# Antibody variants against the UPF0223 protein SZO_10560

Target, SZO_10560 from Streptococcus equi subsp. zooepidemicus: MSDHYHYPLDVSWSTEEITSVLHFLNQVELAYEAKVGAEELLKSYAAYKEIVRSKSQEKQIDREFQQASGYSTYQAVKKAREIEKGFFSLGR

Starting antibody Fv: VH: EVQLVQSGAEVKKPGSSVKVSCKASGYTFSSSALSWVRQAPGQGLEWMGEILIKYGVTYYAQKFQGRVTITADESTSTAYMELSSLRSEDTAVYYCARGYGFRSGLGYWGQGTLVTVSS VL: NFMLTQPHSVSESPGKTVTISCTRSSGSIRRSIIQWYQQRPGSAPTTVIYRNDRRPSGVPDRFSGSIDSSSNSASLTISGLKTEDEADYYCQSFDASLRRIVFGGGTKLTVL

This is the structural model for those sequences.
């Protein structure tokens, strides 16, 4: 099994922008691999959306990330919005 | 086959700096994070920092902030860790380790570099 | 930020089973991704468990990882102990908010 994949980051982003996008993607990974807090995930998503402003760019990142990891940023955000508070898992 | 080959042992005086190299082969160097971890004699593992090589982004443990600089040269597939203002408590084996892509587990480790700081 | 606490040493006889704990000081272990490393004397660490309970290729299935929410800890379990298992074992997690790797203090396993 390959345990290595790369994140769909942009080399033009600043350190702070990369850190924010990574934090959001790490929260999505946590939703699939363990448990994640809905409020924490949504907070990280808000910061992510300050960087990835267009819907088309967001869809491209979700597609690329899902191809690499098997995880959907869309489904993770959707679940977090449904419960709003507390913790959830999407399973492995 | 993945290999991380580190530079040889060094003896340093207090107040000086050391720069340890880590040459990677057998994988795409820029596709992973690379961490530096040290181990003082008889002690446990202590994470120092990492570099996201493709992006040139570094994160450092607070203890080493201001004294450690981690860099990478993609053209030679070599990472470097420089630790300044050395003290006797910096005597340790220094390891480089490849992350799982940019995920935060460590997969492959270099052989270690002993740095001895003595007066 | 948090610490990971391990027993300093454990020992057990060949053929038996040993469990090494890794207790998280603050925050929930259930929201943690835990790795385990084996380090034989004079050697670099190698991974024996990643992502809580997965084994890399080449690691025997007598090595297993688990999470115990009630004690806020992770465990490495080694069954069918062999003398070659004598080593130091470290747990590790990641603090995503600070983007820092945290190691446990290490456990020396003696096989007698």
């Amino acid at each position: 099994m390959s345990d290595h994949y790369h994140y769909p980051l942009d080399v033009s982003w600043s350190t702070e922008e990369i850190t924010s996008v990574l934090h959001f993607l790490n929260q999505v990974e946590l939703a699939y691999e363990a448990k994640v807090g809905a409020e924490e995930l949504l907070k990280s998503y808000a910061a992510y959306k300050e960087i990835v402003r267009s819907k088309s760019q967001e869809k491209q990142i979700d597609r690329e990330f899902q191809q690499a990891s098997g995880y959907s940023t869309y489904q993770a955000v959707k679940k977090a919005r449904e419960i709003e508070k507390g913790f959830f898992s999407l399973g492995r | 086959e993945v290999q991380l080959v580190q530079s040889g042992a060094e003896v340093k005086k207090p107040g000086s700096s050391v720069k340890v190299s880590c040459k990677a082969s057998g994988y795409t160097f820029s596709s992973s994070a690379l961490s530096w971890v040290r181990q003082a004699p008889g002690q446990g593992l202590e994470w120092m920092g990492e570099i996201l090589i493709k992006y040139g982004v570094t994160y450092y443990a607070q203890k080493f902030q201001g004294r450690v600089t981690i860099t990478a040269d993609e053209s030679t597939s070599t990472a470097y860790m420089e630790l300044s203002s050395l003290r006797s408590e910096d005597t340790a084996v220094y390891y480089c380790a490849r992350g799982y892509g940019f995920r935060s587990g460590l997969g492959y480790w270099g052989q270690g570099t002993l740095v001895t700081v003595s007066s | 930020n948090f610490m990971l606490t391990q027993p300093h040493s454990v020992s057990e006889s060949p053929g038996k089973t040993v469990t090494i704990s890794c207790t998280r000081s603050s925050g929930s272990i259930r929201r943690s991704i835990i790795q385990w490393y084996q380090q034989r004397p004079g050697s670099a660490p190698t991974t024996v468990i990643y992502r809580n309970d997965r084994r890399p290729s080449g690691v025997p299935d007598r090595f297993s990882g688990s999470i115990d929410s009630s004690s806020n800890s992770a465990s490495l379990t080694i069954s069918g102990l062999k003398t070659e298992d004598e080593a130091d074992y470290y747990c590790q997690s990641f603090d995503a908010s600070l983007r820092r790797i945290v190691f446990g203090g290490g456990t020396k396993l003696t096989v007698l």

The site spans the target's N-terminal loop, a helix bearing Ile18, Leu22 and Glu33, and loop residues including Lys35, Phe87 and Arg92. H: and L: mark the antibody's heavy and light chains, each numbered sequentially; unprefixed residues belong to the target.

All structures and binding changes are computed rather than measured, reflecting how a structure prediction model judges each variant's interface.

## H:leucine 52 to threonine

Problem: H:Leu52 in CDR-H2 grazes Ile18 and Leu22. What happens with the smaller, more polar threonine?

Solution: Predicted affinity is far lower, and the model cannot place the antibody reliably. Such light contacts hardly explain this, though leucine may support the loop's shape.

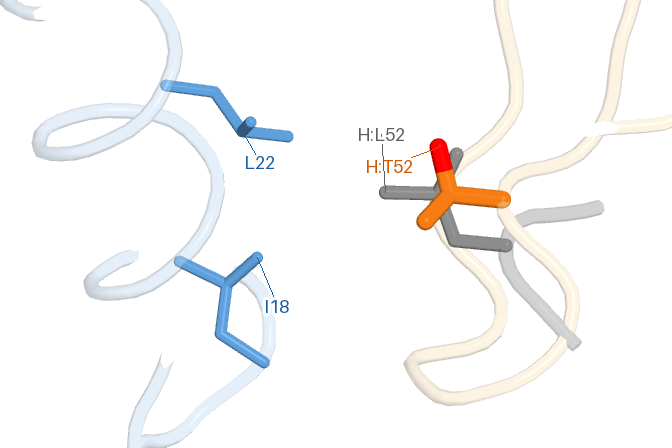
H:leucine 52 to threonine, with the old side chain gray, the new one orange, and target residues Ile18 and Leu22 blue. Only one of the repeated predictions is pictured each time, with dashes for its possible hydrogen bonds; the text follows the consensus of the predictions, so the two can differ.

## L:arginine 31 to alanine

Problem: L:Arg31 in CDR-L1 lies against Lys35 and Phe87 and forms a salt bridge with Glu40. How does alanine compare?

Solution: Predicted affinity is about the same, and the starting design stays. Alanine keeps only the Phe87 contact, suggesting that the salt bridge adds little.

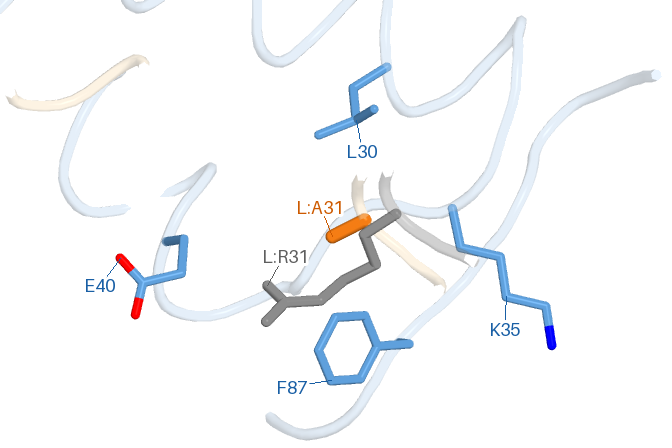
L:arginine 31 to alanine, with Lys35, Glu40 and Phe87.

## H:arginine 103 to glycine

Problem: H:Arg103 in CDR-H3 rests against Tyr5 and Tyr7, hydrogen-bonds to Tyr5, and pairs with Glu29 and Glu33. What follows from removing its side chain?

Solution: The variant is much less likely to bind, by the model, which finds no dependable binding arrangement. Glycine probably leaves a gap and loosens the loop.

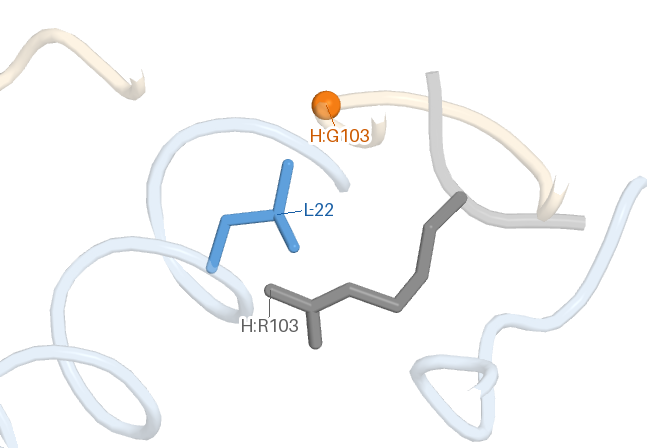
H:arginine 103 to glycine, with Leu22, showing the old binder overlaid on the new pose.

## H:tyrosine 59 to glutamate

Problem: H:Tyr59 in CDR-H2 touches and hydrogen-bonds to Thr19. What does glutamate do here?

Solution: The modelled interface holds steady, and the substitution is not kept. Glutamate only brushes Thr19, so that contact seems dispensable.

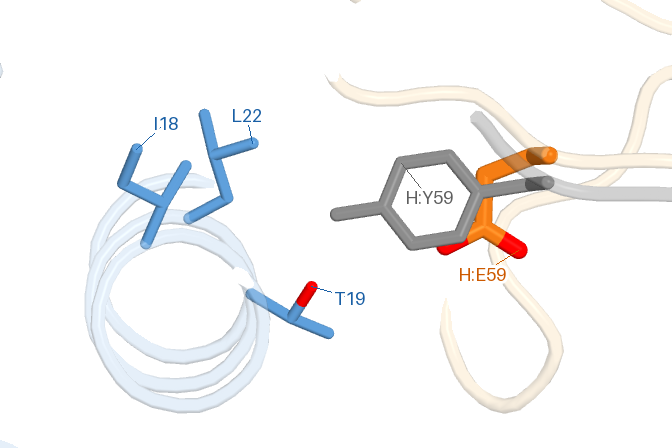
H:tyrosine 59 to glutamate, with Ile18, Thr19 and Leu22.

## H:tyrosine 55 to leucine

Problem: H:Tyr55 in CDR-H2 nestles against Leu9, Asp10, Val11 and Ile18. How does leucine fare on this largely hydrophobic patch?

Solution: Predicted affinity decreases sharply, and no reliable complex emerges. A branched side chain probably cannot cover the patch as a flat ring does.

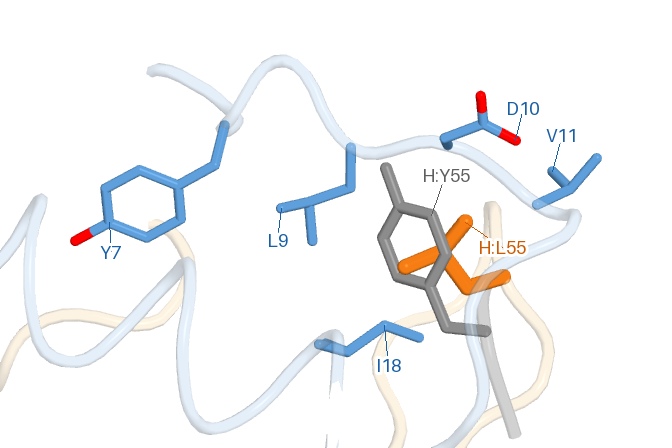
H:tyrosine 55 to leucine, with Leu9, Asp10, Val11 and Ile18.

## L:arginine 31 to leucine

Problem: L:Arg31 still contacts Lys35, Glu40 and Phe87. What if leucine takes its place?

Solution: This variant outperforms the start in silico and becomes the best design so far. Leucine gives up the salt bridge but, unlike alanine, touches both Lys35 and Phe87. It likely supplies nonpolar contact without putting a positive charge beside the lysine.

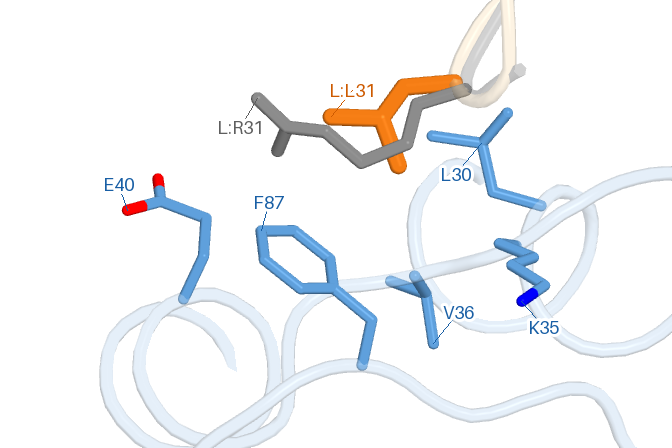
L:arginine 31 to leucine, with Lys35, Val36, Glu40 and Phe87.

## H:arginine 103 to tyrosine and L:arginine 30 to tyrosine

Problem: H:Arg103 now touches Asn26 and pairs with Glu29. L:Arg30 in CDR-L1 touches Phe87 and shares a backbone hydrogen bond with the like-charged Lys35. What do two tyrosines change?

Solution: Predicted affinity barely moves, and neither is kept. H:Tyr103 meets Asn26, Glu29 and Leu30, and its backbone bonds to Tyr7. L:Tyr30 lies against Lys35, retaining the backbone bond. Given the glycine result, bulk may matter more than charge at H:103, though the paired substitutions could offset each other.

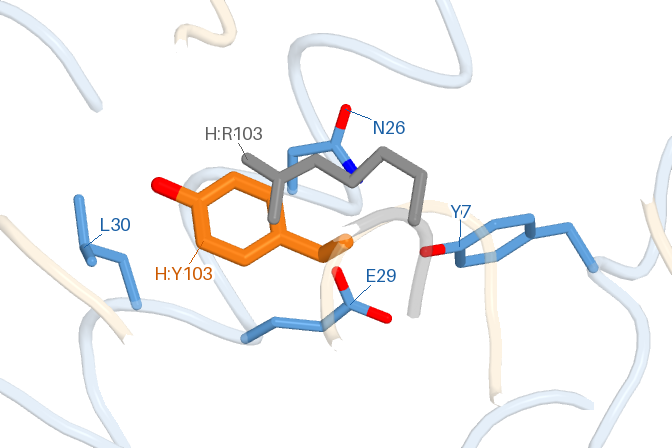
H:arginine 103 to tyrosine, with Tyr7, Asn26, Glu29 and Leu30.

## L:arginine 30 to glutamate

Problem: L:Arg30 touches Phe87 and holds its positive charge near Lys35. What does reversing that charge do?

Solution: Predicted affinity increases slightly, making this the best design so far. Glutamate keeps the backbone bond and adds a salt bridge to Lys35, plausibly turning repulsion into attraction.

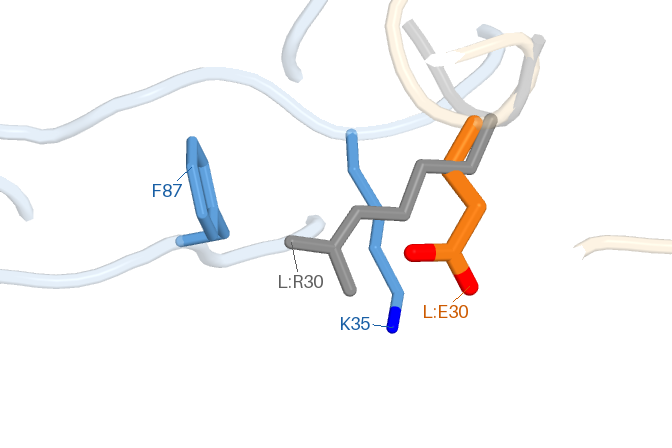
L:arginine 30 to glutamate, with Lys35 and Phe87.

## L:leucine 31 to valine and L:serine 97 to aspartate

Problem: L:Leu31 now touches Lys35, Val36 and Phe87, while L:Ser97 in CDR-L3 has no lasting target contact. How do valine and aspartate perform together?

Solution: The modelled interface improves slightly, and both substitutions carry forward. L:Val31 retains Lys35 and Phe87, while L:Asp97 hydrogen-bonds to His23. That bond may help, but neither substitution is tested alone.

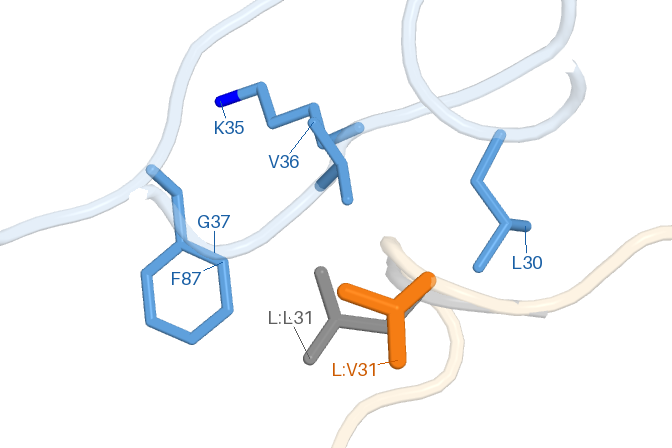
L:leucine 31 to valine, with Lys35, Val36 and Phe87.

## H:arginine 98 to histidine and L:arginine 51 to asparagine

Problem: H:Arg98 in CDR-H3 touches His4. L:Arg51 in CDR-L2 forms salt bridges with Asp3 and Glu33 and a backbone hydrogen bond to Arg92. What comes of replacing both?

Solution: Predicted affinity is lower, so both arginines stay. H:His98 bonds to Asp3, but L:Asn51 only skims Glu33 and Arg92. The lost salt bridges are a plausible cause, although the two effects cannot be separated.

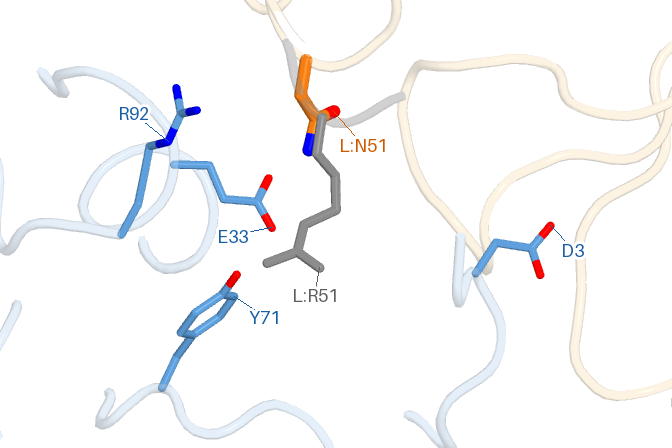
L:arginine 51 to asparagine, with Asp3, Glu33 and Arg92.

## L:aspartate 53 to glutamine

Problem: L:Asp53 in CDR-L2 forms a salt bridge with Arg92. How does a neutral amide compare?

Solution: The modelled interface deteriorates. Glutamine makes no persistent target contact, suggesting that the negative charge is what engages Arg92.

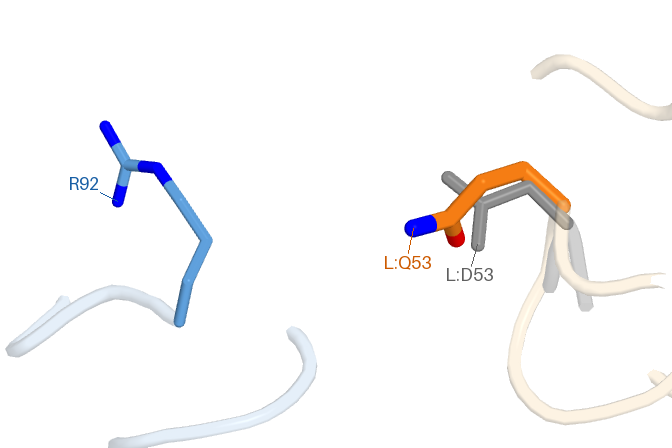
L:aspartate 53 to glutamine, with Arg92.

## H:lysine 54 to leucine and H:valine 57 to threonine

Problem: In CDR-H2, H:Lys54 hydrogen-bonds to His6, and H:Val57 sits against Thr15 and Ile18. What if the first becomes nonpolar and the second polar?

Solution: The pair underperforms in silico. H:Leu54 touches His6 without the hydrogen bond, and H:Thr57 keeps Thr15 but loses Ile18. Either loss could be responsible.

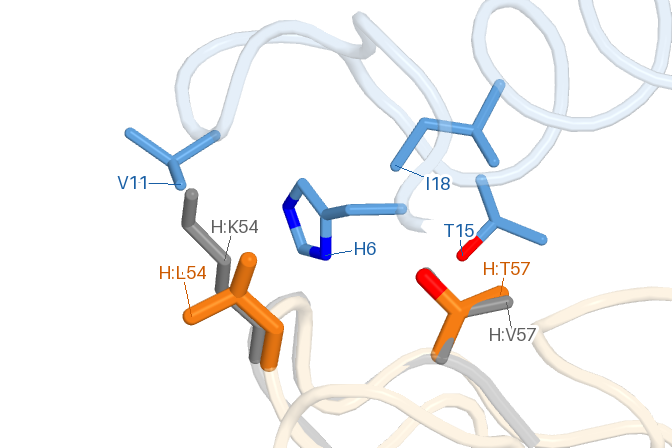
H:lysine 54 to leucine and H:valine 57 to threonine, with His6, Thr15 and Ile18.

## L:asparagine 52 to aspartate

Problem: L:Asn52 in CDR-L2 lightly contacts Glu33, Ala34 and Arg92. What does a negative charge do here?

Solution: Predicted affinity is probably lower, and asparagine stays. Aspartate grazes only Ala34. Repulsion from Glu33 is possible, but these faint contacts do not settle the cause.

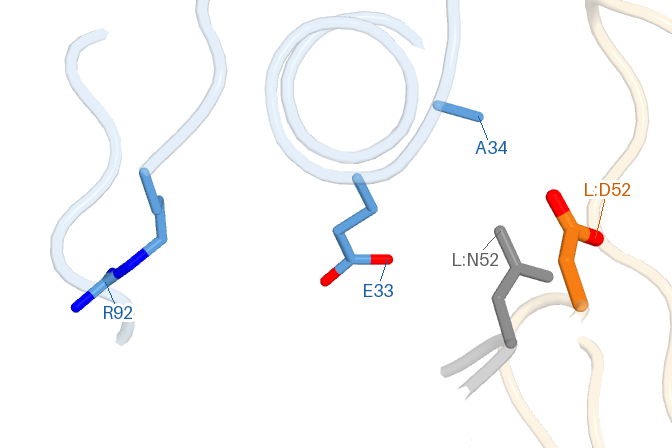
L:asparagine 52 to aspartate, with Glu33, Ala34 and Arg92.

## H:tyrosine 55 to phenylalanine and H:glycine 99 to valine

Problem: H:Tyr55 covers its hydrophobic patch and now hydrogen-bonds to the Tyr7 backbone. In CDR-H3, the H:Gly99 backbone bonds to His4. What happens with phenylalanine and valine?

Solution: The variant is about as likely to bind, by the model, and is not kept. Both hydrogen bonds disappear, but H:Phe55 still covers Leu9, Asp10, Val11 and Ile18. Alongside the leucine result, this suggests that the ring matters more than its hydroxyl.

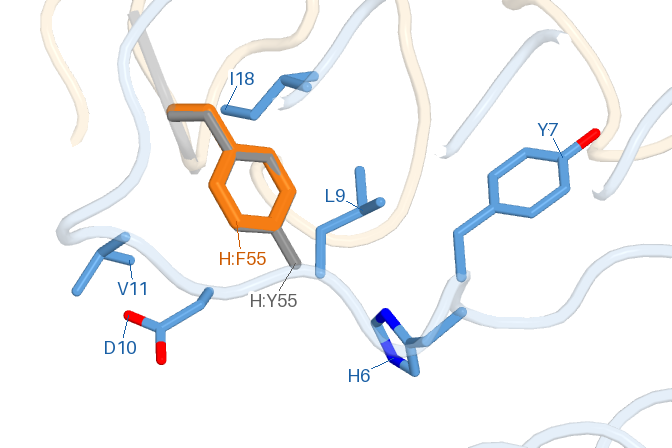
H:tyrosine 55 to phenylalanine, with Tyr7, Leu9, Val11 and Ile18.

## H:tyrosine 59 to serine

Problem: H:Tyr59 still touches and bonds to Thr19. How does the much shorter serine fare?

Solution: Predicted affinity is essentially unchanged, and tyrosine stays. Serine has no stable target contact, which, like the glutamate result, implies that this position contributes little.

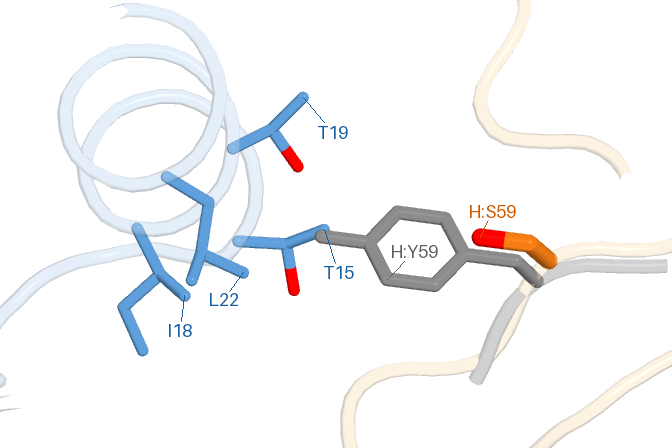
H:tyrosine 59 to serine, with Thr15, Ile18, Thr19 and Leu22.

## H:phenylalanine 102 to serine

Problem: H:Phe102 in CDR-H3 brushes Tyr5 and Tyr7. What if serine replaces the ring?

Solution: The variant performs comparably in silico and is not adopted. Serine touches Tyr7 and hydrogen-bonds to it through its own backbone, so the ring appears unnecessary.

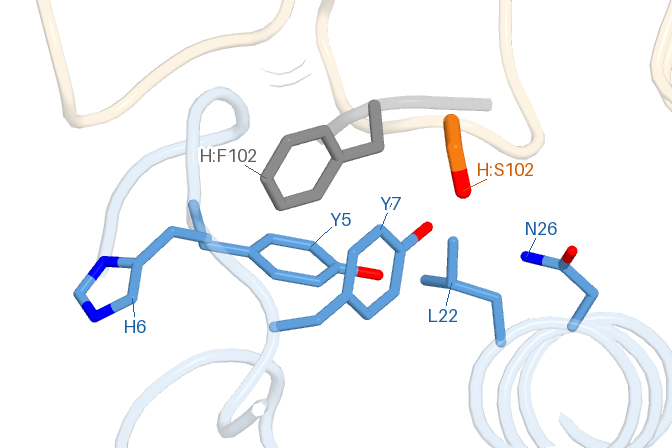
H:phenylalanine 102 to serine, with Tyr5, Tyr7 and Asn26.

## The final design and what the target wants

The best design overall: VH: EVQLVQSGAEVKKPGSSVKVSCKASGYTFSSSALSWVRQAPGQGLEWMGEILIKYGVTYYAQKFQGRVTITADESTSTAYMELSSLRSEDTAVYYCARGYGFRSGLGYWGQGTLVTVSS VL: NFMLTQPHSVSESPGKTVTISCTRSSGSIEVSIIQWYQQRPGSAPTTVIYRNDRRPSGVPDRFSGSIDSSSNSASLTISGLKTEDEADYYCQSFDADLRRIVFGGGTKLTVL

It carries L:arginine 30 to glutamate, L:arginine 31 to valine and L:serine 97 to aspartate, and its predicted affinity is far higher than that of the start.

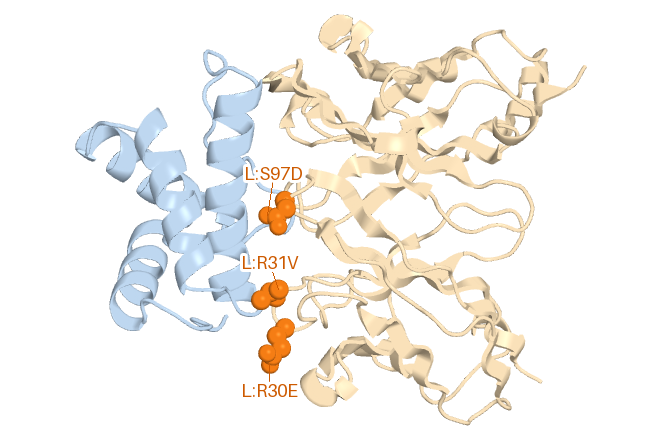
The final complex, with the target pale blue, the binder pale orange, and side chains that differ from the start as orange spheres.

On the heavy chain, the predictions favor an aromatic ring at H:55 against Leu9, Val11 and Ile18, leucine at H:52, and a large side chain at H:103 near Asn26. H:59 and H:102 tolerate smaller, polar residues.

On the light chain, they favor a branched hydrophobic residue at L:31 against Lys35 and Phe87, and acidic residues at L:30 and L:53 facing Lys35 and Arg92, respectively. Paired substitutions give less direct support to L:Asp97 and L:Arg51, as well as to H:Arg98, H:Lys54 and H:Val57.

The predictions argue against threonine at H:52, leucine at H:55, glycine at H:103, glutamine at L:53, positive charges beside Lys35, and probably aspartate at L:52.